An antibody Fv against a GyrI-like domain

The target is a GyrI-like domain-containing protein from Intrasporangiaceae: MAGIEYVVKSLPPVRLVQTTGRVAHLSELGPTIGPAFQRLTGGLARAGVHVGPESLAWYDGDADGTTWGVGYPTSLETVDVEGAEVGDLPACERALTVVHRGSMATIGDAWRGLGEAVAARGLTGYGPCREVYLETPMDDPEAWVTELQQPVS

The starting binder is an antibody Fv: VH: QVQLVQSGSELKKPGASVKVSCKASGYLSTDEAINWVRQAPGQGLEWMGWISTYKGKPTYAQGFTGRFVFSLDTSVSTAYLQISSLKAEDTAVYYCARGPDPLLFFSRVRLKNQVWGQGTTVTVSS VL: DIQMTQSPSTLSASVGDRVTITCRASQSIHNFLAWYQQKPGKAPKLLIYKASNLGSGVPSRFSGSGSGTEFTLTISSLQPDDFATYYCQQLKNLPWTFGQGTKLEIK

This is the structural model for those sequences.
């Protein structure tokens, strides 16, 4: 049986056309990000802004809550779409990564497993971490492929 | 404000078992953990491990991987510490403490609002 | 395991004094350090998290500093309520070890 494989990678800098926000509790992430991402995608389409097939979310936590963003890689310097902005994710020399195969309903299990793997290696996670949506077939959420990327030191 | 209330003192003989409860006054969020900490008489604090409020998975410190079992009943917002085959050296005060899930680096319950139970004294003597 | 060593083990001081308690880690823990206050018969109370941030409801006379392997807790003007035992705890690597404690006594 195949086990879960954790891979060490460097992460490139990424410029995003994105929407961002903040939540106090993890349970708010899905209900908040899903609608925000749909609004972003619709707004970009109406403005004729072309985006590729890959998208990502990023998360960065602090004592008061979690800051998040979701969007598409872009070469744009600015964007004139309500609720959208251009921002950059920093490069990272070392991240621990895992591929999650399944729906977003189980993504929390994958993040916790990744956290266990980081701890088992004597490493320390820091933000922002990335959730990269590699394959997202519309009518088959169990066939989704998502890479989780946790910067470590 | 959330409070943790622990069960009362226990006096036990060697070889017996004890189950300490730690009840939260409100709902336990899925991005939290309950830590267990031991303090033997006149000694310092010793971290025993934690249990995730998400699916109840425990993690134990090295010295606590045998006779010590953490569990969680989310329907009554209560964490439990069970100690089997009690020994005299298990005599201590046992604390529970609520804080953020340490495996979720991006998701936080506010660290500055950490909450401790009042402690449960377990005395093991013949 | 990361060893946490506190100094001094006992400190005598008077109301109004400025006191400093030190905590040293056996390896770098960056800023993943918490300080706790414990009074006899009571649960510990969080004072400082992430080396320098005040916990909820903690008076501003308490402060923390340091990074890497060496950390300090400072009480700028000691009050009667501050006589207690103080613990540091590292939160970088499992197990999350405590220091042995520093008892702050009235002189």
């Amino acid at each position: 049986m195949a086990g879960i494989e954790y891979v060490v990678k460097s992460l490139p800098p990424v410029r995003l056309v994105q929407t961002t926000g903040r939540v106090a509790h993890l349970s708010e992430l899905g209900p908040t990000i899903g609608p925000a991402f749909q609004r972003l995608t619709g707004g970009l389409a109406r403005a004729g802004v072309h985006v590729g097939p890959e998208s990502l979310a990023w998360y960065d936590g602090d004592a008061d809550g979690t800051t998040w963003g979701v969007g598409y890689p872009t070469s744009l310097e600015t964007v004139d779409v309500e609720g959208a902005e251009v921002g950059d994710l920093p490069a990272c020399e070392r991240a621990l990564t895992v591929v999650h195969r399944g729906s977003m309903a189980t993504i929390g299990d994958a993040w916790r497993g990744l956290g266990e793997a980081v701890a088992a290696r004597g490493l320390t996670g820091y933000g922002p971490c990335r959730e990269v949506y590699l394959e997202t077939p519309m009518d088959d959420p169990e066939a989704w492929v998502t890479e989780l990327q946790q910067p470590v030191s | 404000q959330v409070q943790l209330v622990q069960s009362g003192s226990e006096l036990k003989k060697p070889g017996a078992s004890v189950k300490v409860s730690c009840k939260a006054s409100g709902y336990l969020s899925t991005d939290e953990a309950i830590n267990w900490v031991r303090q033997a008489p006149g000694q310092g604090l010793e971290w025993m491990g934690w249990i995730s409020t998400y699916k109840g998975k425990p993690t134990y410190a090295q010295g606590f991987t045998g006779r010590f079992v953490f569990s969680l009943d989310t329907s009554v917002s209560t964490a439990y510490l069970q100690i089997s085959s009690l020994k005299a050296e298990d005599t201590a005060v046992y604390y529970c403490a609520r804080g953020p899930d340490p495996l979720l680096f991006f998701s936080r319950v506010r660290l500055k609002n950490q909450v401790w139970g009042q402690g449960t004294t377990v005395t093991v003597s013949s | 395991d990361i060893q946490m060593t506190q100094s001094p083990s006992t400190l005598s001081a008077s109301v109004g004094d400025r006191v400093t308690i030190t905590c040293r880690a056996s390896q770098s823990i960056h800023n993943f350090l918490a300080w706790y206050q414990q009074k006899p018969g009571k649960a510990p109370k969080l004072l400082i998290y992430k080396a320098s941030n005040l916990g909820s409801g903690v008076p501003s006379r308490f402060s923390g500093s340091g990074s890497g392997t060496e950390f300090t807790l400072t009480i700028s003007s000691l009050q009667p309520d501050d006589f207690a035992t103080y613990y540091c705890q590292q939160l970088k690597n499992l197990p999350w070890t405590f220091g042995q404690g520093t008892k702050l006594e009235i002189k």

Binder residues are marked HC (heavy chain) or LC (light chain) and numbered sequentially along each; unmarked residues belong to the target. All structures and effects described here are predictions, plausible but untested by experiment.

The site includes a helix bearing Asp109, Arg112 and Glu116, a patch around Leu26 and Tyr59, and loops at Ala63 and Thr124. The second HC binding loop meets the helix's charges, while the third lays hydrophobic side chains across the site. Each mutant derives from the best design so far, called the parent.

The first mutant changes HC serine 107 to glutamate and HC arginine 110 to alanine. The serine grazes Leu26 and Thr66, and the arginine grazes Ala63. The result is a predicted loss of affinity, with no reliable binding geometry. Both substitutions make the loop more negative, which may suit the nearby Asp62 and Asp64 poorly.

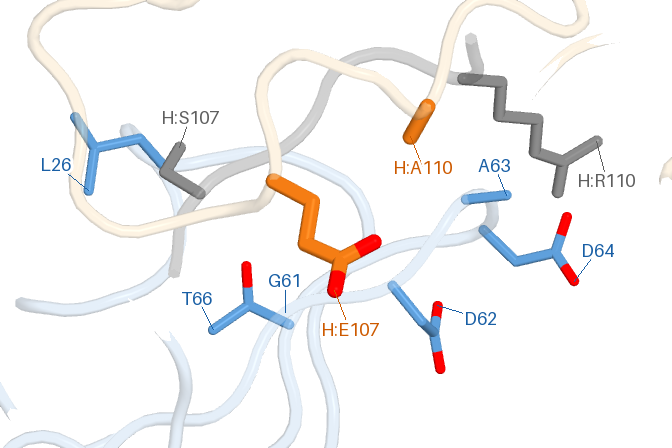
HC serine 107 to glutamate and HC arginine 110 to alanine, overlaid on the parent's pose, with old side chains gray, new ones orange and target residues, including Leu26, Ala63 and Thr66, blue. Each close-up shows one of several predicted models, with close polar atoms joined by dashes; the description keeps to bonds found in a majority of the models.

HC tyrosine 54 to glutamate is paired with HC phenylalanine 105 to asparagine. The tyrosine hydrogen-bonds to Asp109 and lies against it and Arg112; the phenylalanine rests on Gly125 and Gln150. Under these substitutions, predicted affinity moves downward. The new contacts are uncertain, but losing aromatic packing at either position could be responsible.

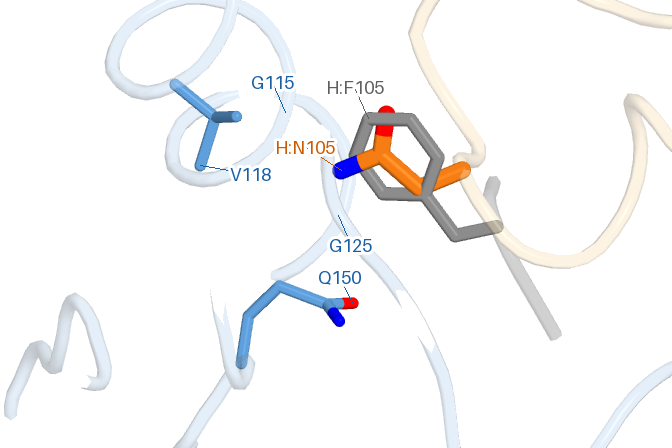
HC phenylalanine 105 to asparagine, beside Val118, Gly125 and Gln150.

HC tyrosine 54 to arginine comes with HC leucine 103 to arginine, replacing the ring on Asp109 and Arg112 and the leucine on Gly115 and Glu116. The complex is predicted to be looser than the parent's, and its arrangement is unclear. Added positive charge near Arg112 is a plausible cause.

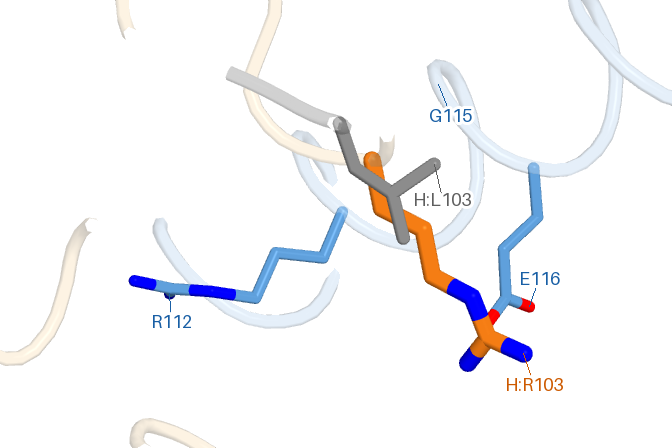
HC leucine 103 to arginine, overlaid on the parent's pose near Arg112, Gly115 and Glu116.

HC phenylalanine 105 to isoleucine alters only the residue covering Gly125 and Gln150. The predicted effect is weaker binding, and the Fv cannot be placed with confidence. Hydrophobicity alone seems insufficient here: isoleucine branches close to the backbone and may fit poorly where the ring lay.

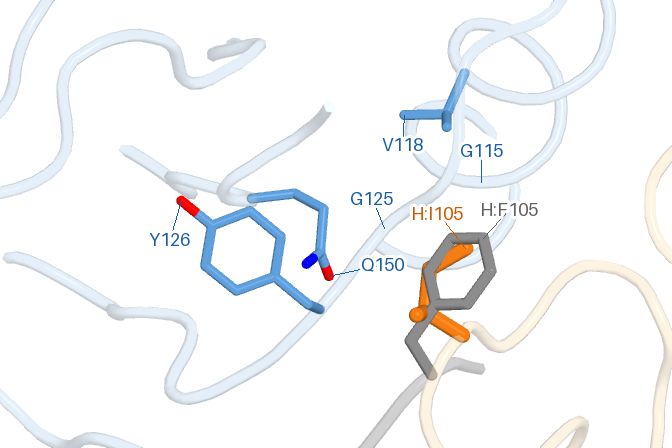
HC phenylalanine 105 to isoleucine, with Val118, Gly125 and Gln150.

The next mutant combines HC serine 52 to isoleucine, HC phenylalanine 105 to leucine and LC phenylalanine 32 to leucine. The old residues respectively brush Arg112, cover Gly125 and Gln150, and lean on Thr124. Predicted affinity is about level, so the parent stays. HC Leu105 packs against Gly115, Val118 and Gln150, while HC Ile52 and LC Leu32 only skim the target, and HC Phe106 loses its hold on Thr66. Leucine, branching farther out than isoleucine, may mimic the ring better.

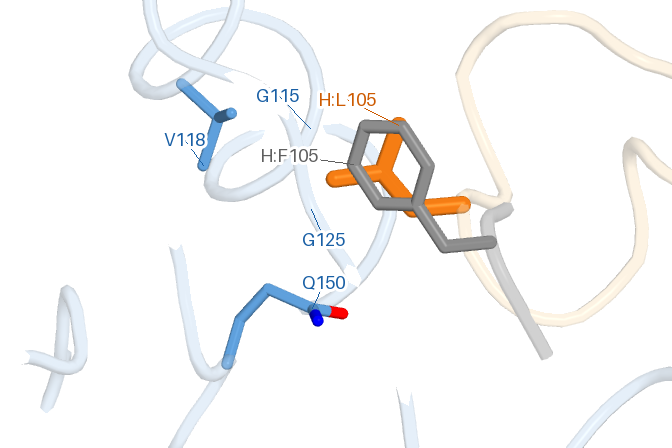
HC phenylalanine 105 to leucine, with Gly115, Val118 and Gln150.

HC leucine 104 to isoleucine, HC phenylalanine 105 to valine and HC valine 109 to isoleucine are made together. The leucine contacts Trp111 and Arg112, the phenylalanine Gly125 and Gln150, and the valine, faintly, Ala63. Computed affinity falls, and no dependable structure emerges. Adjacent beta-branched residues may distort the loop tip, in keeping with the earlier isoleucine at HC position 105.

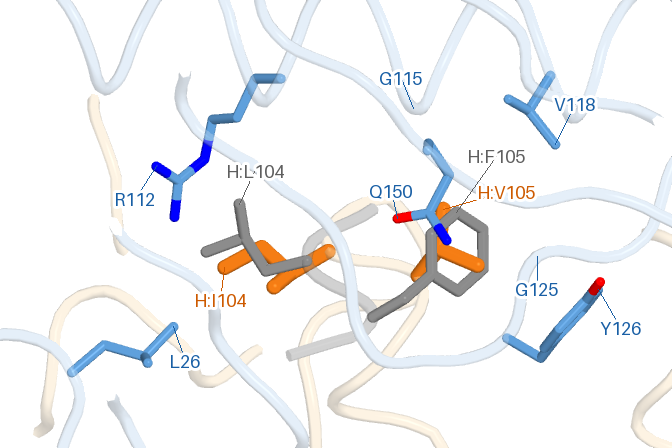
HC leucine 104 to isoleucine and HC phenylalanine 105 to valine, near Leu26, Arg112, Val118 and Gln150.

HC tyrosine 54 to aspartate and HC aspartate 101 to serine both alter partners of Arg112, which packs with the tyrosine and forms a salt bridge with the aspartate. The modelled complex is looser than the parent's, with its contacts unresolved. Losing those partners probably contributes to the predicted loss, and the new carboxylate may repel Asp109.

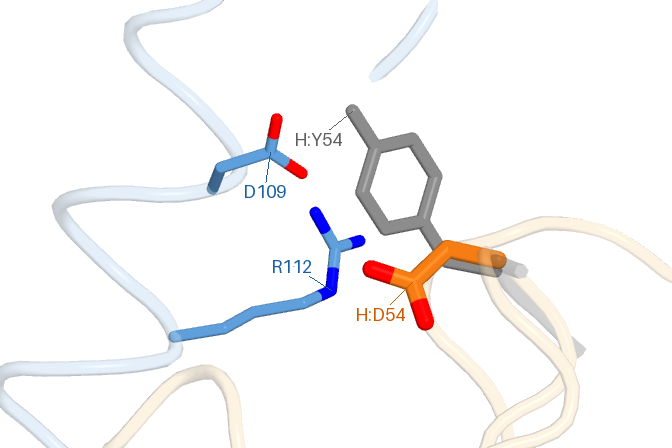
HC tyrosine 54 to aspartate, overlaid on the parent's pose beside Asp109 and Arg112.

Another mutant carries HC tyrosine 54 to isoleucine, LC tyrosine 49 to tryptophan and LC lysine 92 to leucine. HC Tyr54 hydrogen-bonds to Asp109, the framework residue LC Tyr49 touches Ala63, and LC Lys92 hydrogen-bonds to Thr124. Binding is predicted to weaken. The geometry is uncertain, but the aliphatic replacements cannot make side-chain hydrogen bonds, which may contribute.

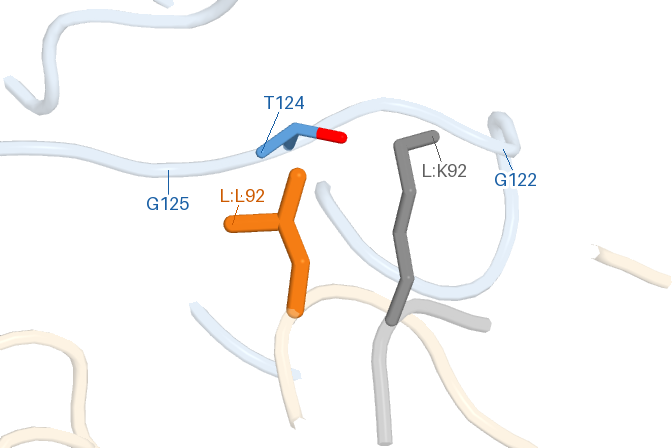
LC lysine 92 to leucine, with Gly122, Thr124 and Gly125.

HC valine 109 to asparagine is paired with LC phenylalanine 32 to tyrosine. The valine grazes Ala63, and the phenylalanine rests on Thr124. This mutant gives a predicted gain in affinity and becomes the parent. HC Asn109 hydrogen-bonds to the Gly61 backbone and packs against Gly61 and Asp62, while LC Tyr32 stays on Thr124. HC Phe106 gives up packing on Thr66 and gains a main-chain hydrogen bond with Gly61. Closer pairing with this strand may help, though neither substitution is tested alone.

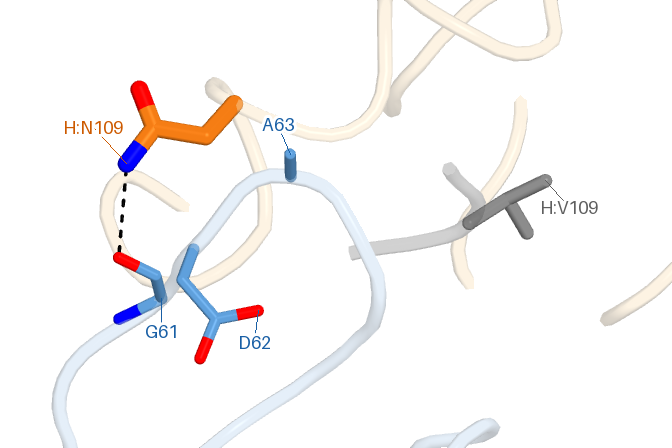
HC valine 109 to asparagine near Gly61, Asp62 and Ala63, with the old binder overlaid on the new pose.

HC threonine 30 to aspartate and HC glycine 99 to serine accompany a reversion, HC asparagine 109 to valine. The threonine's backbone bonds to Arg112, the glycine has no persistent target contact, and the asparagine bonds to Gly61. Under these substitutions, predicted affinity moves upward, and all are carried forward. HC Asp30 keeps the backbone bond, HC Ser99 stays off the target, and HC Val109 packs against Gly61 and Asp62. New hydrogen bonds join HC Ser29 to His25 and LC Asn93 to the Gly122 backbone. The asparagine at HC position 109 thus appears dispensable, and negative charge near Arg112 may be useful.

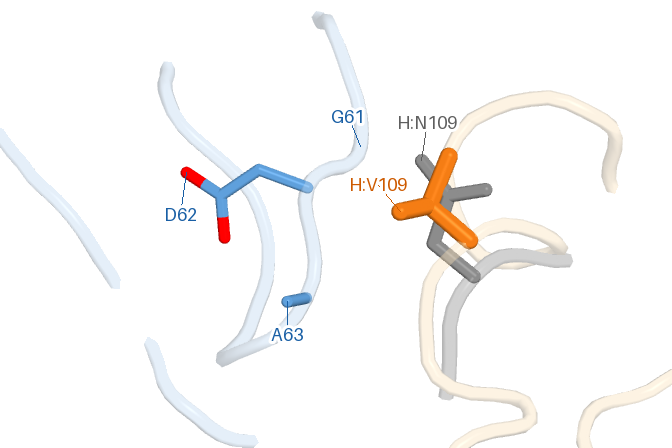
HC asparagine 109 to valine, with Gly61, Asp62 and Ala63.

HC phenylalanine 105 to alanine comes with HC asparagine 113 to leucine. The ring now contacts Val118, Thr124, Gly125 and Gln150, whereas the asparagine only brushes Ala63. The complex is expected to be far looser than the parent's and has no well-defined structure. A methyl group cannot fill the ring's space, making the alanine the more probable cause.

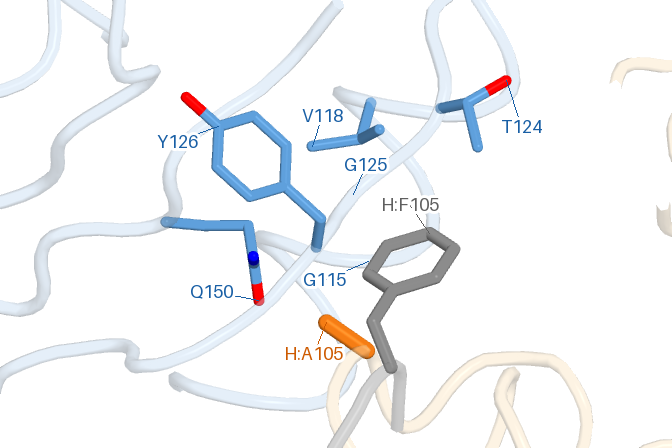
HC phenylalanine 105 to alanine, among Val118, Thr124, Gly125 and Gln150.

HC serine 107 to leucine replaces a residue with no lasting target contact in this parent. The predicted effect is much stronger binding, and the mutant becomes the parent. The leucine itself only grazes Leu26 and Thr66. Elsewhere, HC Tyr54 adds contact with Gly108 and a bond to the Asp109 backbone, and HC Arg108 bonds to the Gly125 backbone, while the loop tip loses packing on Trp111 and Thr124. The leucine's own contacts do not explain so large a gain; it may act by reshaping the loop.

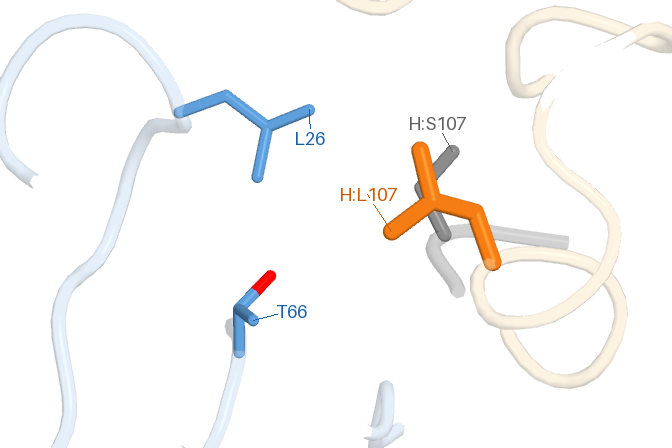
HC serine 107 to leucine, beside Leu26 and Thr66.

HC aspartate 31 to leucine, HC aspartate 101 to arginine and HC lysine 112 to glutamate are combined. The old residues respectively touch Leu26, form a salt bridge with the target's Arg112, and lie against Ala63. The result is a large predicted loss of affinity. No trustworthy geometry is available, but turning the partner of Arg112 into another arginine probably replaces attraction with repulsion.

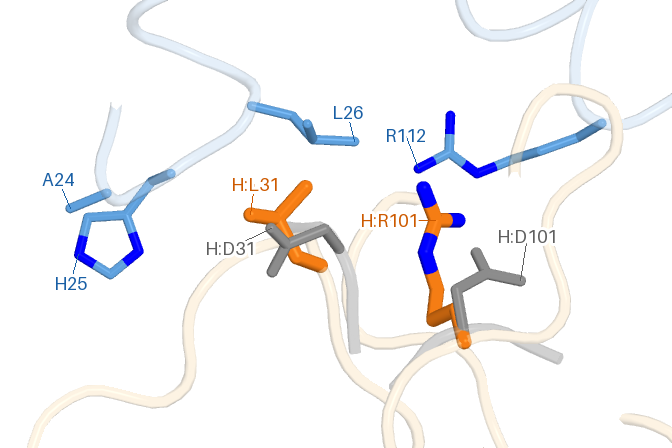
HC aspartate 31 to leucine and HC aspartate 101 to arginine, overlaid on the parent's pose near His25, Leu26 and Arg112.

HC tyrosine 54 to glutamate now joins HC arginine 110 to proline and HC lysine 112 to phenylalanine. The tyrosine engages Gly108, Asp109 and Arg112, the arginine hydrogen-bonds to Thr66 and the backbones of Asp62 and Gly65, and the lysine touches Ala63. Computed affinity drops sharply, leaving the binding mode uncertain. Proline cannot donate the arginine's hydrogen bonds and glutamate may repel Asp109, so several causes are plausible.

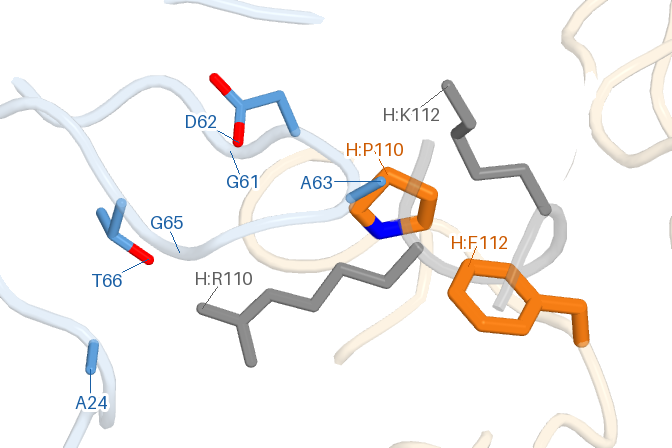
HC arginine 110 to proline and HC lysine 112 to phenylalanine, with Asp62, Ala63, Gly65 and Thr66.

HC arginine 108 to tryptophan is paired with LC asparagine 93 to serine. The arginine hydrogen-bonds to Thr124 and the Gly125 backbone; the asparagine skims Ala119 and Gly122 through Thr124. The modelled complex is looser than the parent's. HC Trp108 lies against Thr124 without those bonds, LC Ser93 makes no stable contact, and LC Lys92 loses its packing on Thr124. Gains elsewhere, including a bond from LC Tyr32 to Ser153, apparently fail to compensate.

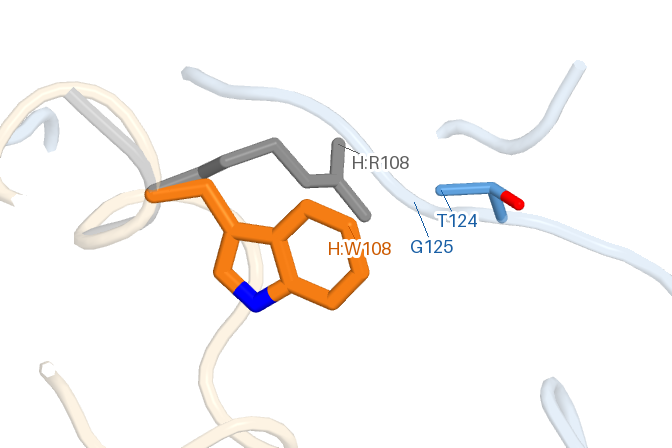
HC arginine 108 to tryptophan, beside Thr124 and Gly125.

HC aspartate 31 to arginine changes a single residue resting on Leu26. The predicted effect is much weaker binding, with no clear placement of the Fv. The Leu26 contact alone hardly explains this; arginine may be too bulky here or unfavorably charged.

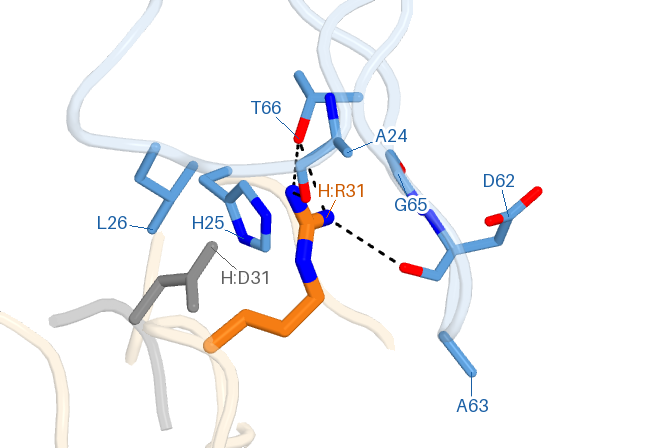
HC aspartate 31 to arginine, with His25, Leu26, Asp62 and Thr66.

HC arginine 108 to threonine and HC arginine 110 to tyrosine replace the hydrogen-bond donors to Thr124 and Gly125 and to Asp62, Gly65 and Thr66. This mutant gives a large predicted loss of affinity. HC Thr108 takes over the backbone bonds to Asp62 and Gly65, HC Tyr110 finds no steady partner, and HC Lys55 loses its salt bridge to Asp109. The loop appears to shift, suggesting that the arginines help hold it in register.

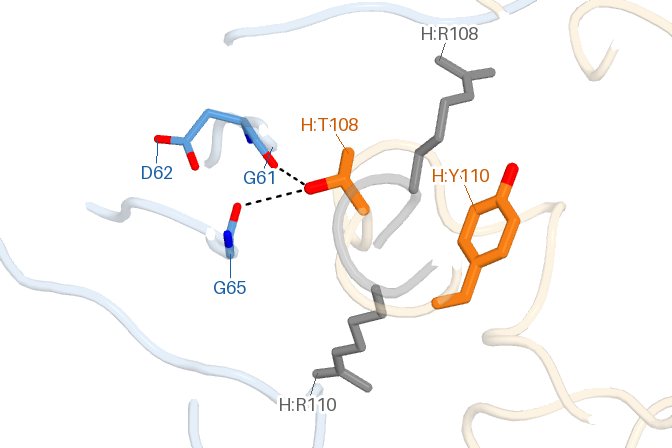
HC arginine 108 to threonine and HC arginine 110 to tyrosine near Gly61, Asp62 and Gly65, with the old binder overlaid on the new pose.

The best design carries HC threonine 30 to aspartate, HC glycine 99 to serine, HC serine 107 to leucine and LC phenylalanine 32 to tyrosine. It is predicted to bind far more strongly than the starting Fv, through a confidently modelled interface.

Its sequence is: VH: QVQLVQSGSELKKPGASVKVSCKASGYLSDDEAINWVRQAPGQGLEWMGWISTYKGKPTYAQGFTGRFVFSLDTSVSTAYLQISSLKAEDTAVYYCARSPDPLLFFLRVRLKNQVWGQGTTVTVSS VL: DIQMTQSPSTLSASVGDRVTITCRASQSIHNYLAWYQQKPGKAPKLLIYKASNLGSGVPSRFSGSGSGTEFTLTISSLQPDDFATYYCQQLKNLPWTFGQGTKLEIK

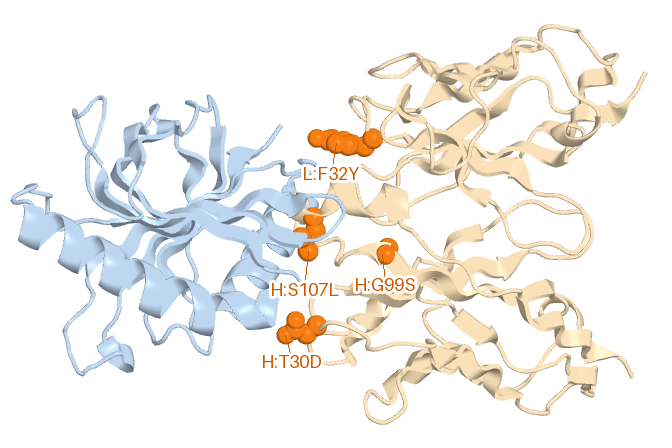
The whole final complex, with the target pale blue, the binder pale orange and side chains that differ from the start as orange spheres.

Against this target, the predictions favor a hydrophobic loop tip flanked by polar anchors. HC Leu103 and HC Leu104 lie along the helix, and HC Phe106 sits among Leu26, Tyr59 and Cys129. HC position 105 suits phenylalanine, with leucine apparently tolerated, and leucine is strongly preferred to serine at HC position 107. HC Arg108 and HC Arg110 supply long hydrogen-bond donors to the target's loops. The helix is matched by HC Tyr54 and by complementary charges: HC Lys55 for Asp109, HC Lys57 for Glu116 and HC Asp101 for Arg112.

The clearest things to avoid, each modelled alone, are isoleucine at HC position 105 and arginine at HC position 31. On the less direct evidence of combined substitutions, the predictions also disfavor small or polar residues at HC position 105, added positive charge beside Arg112, and replacement of HC Tyr54 or either anchoring arginine.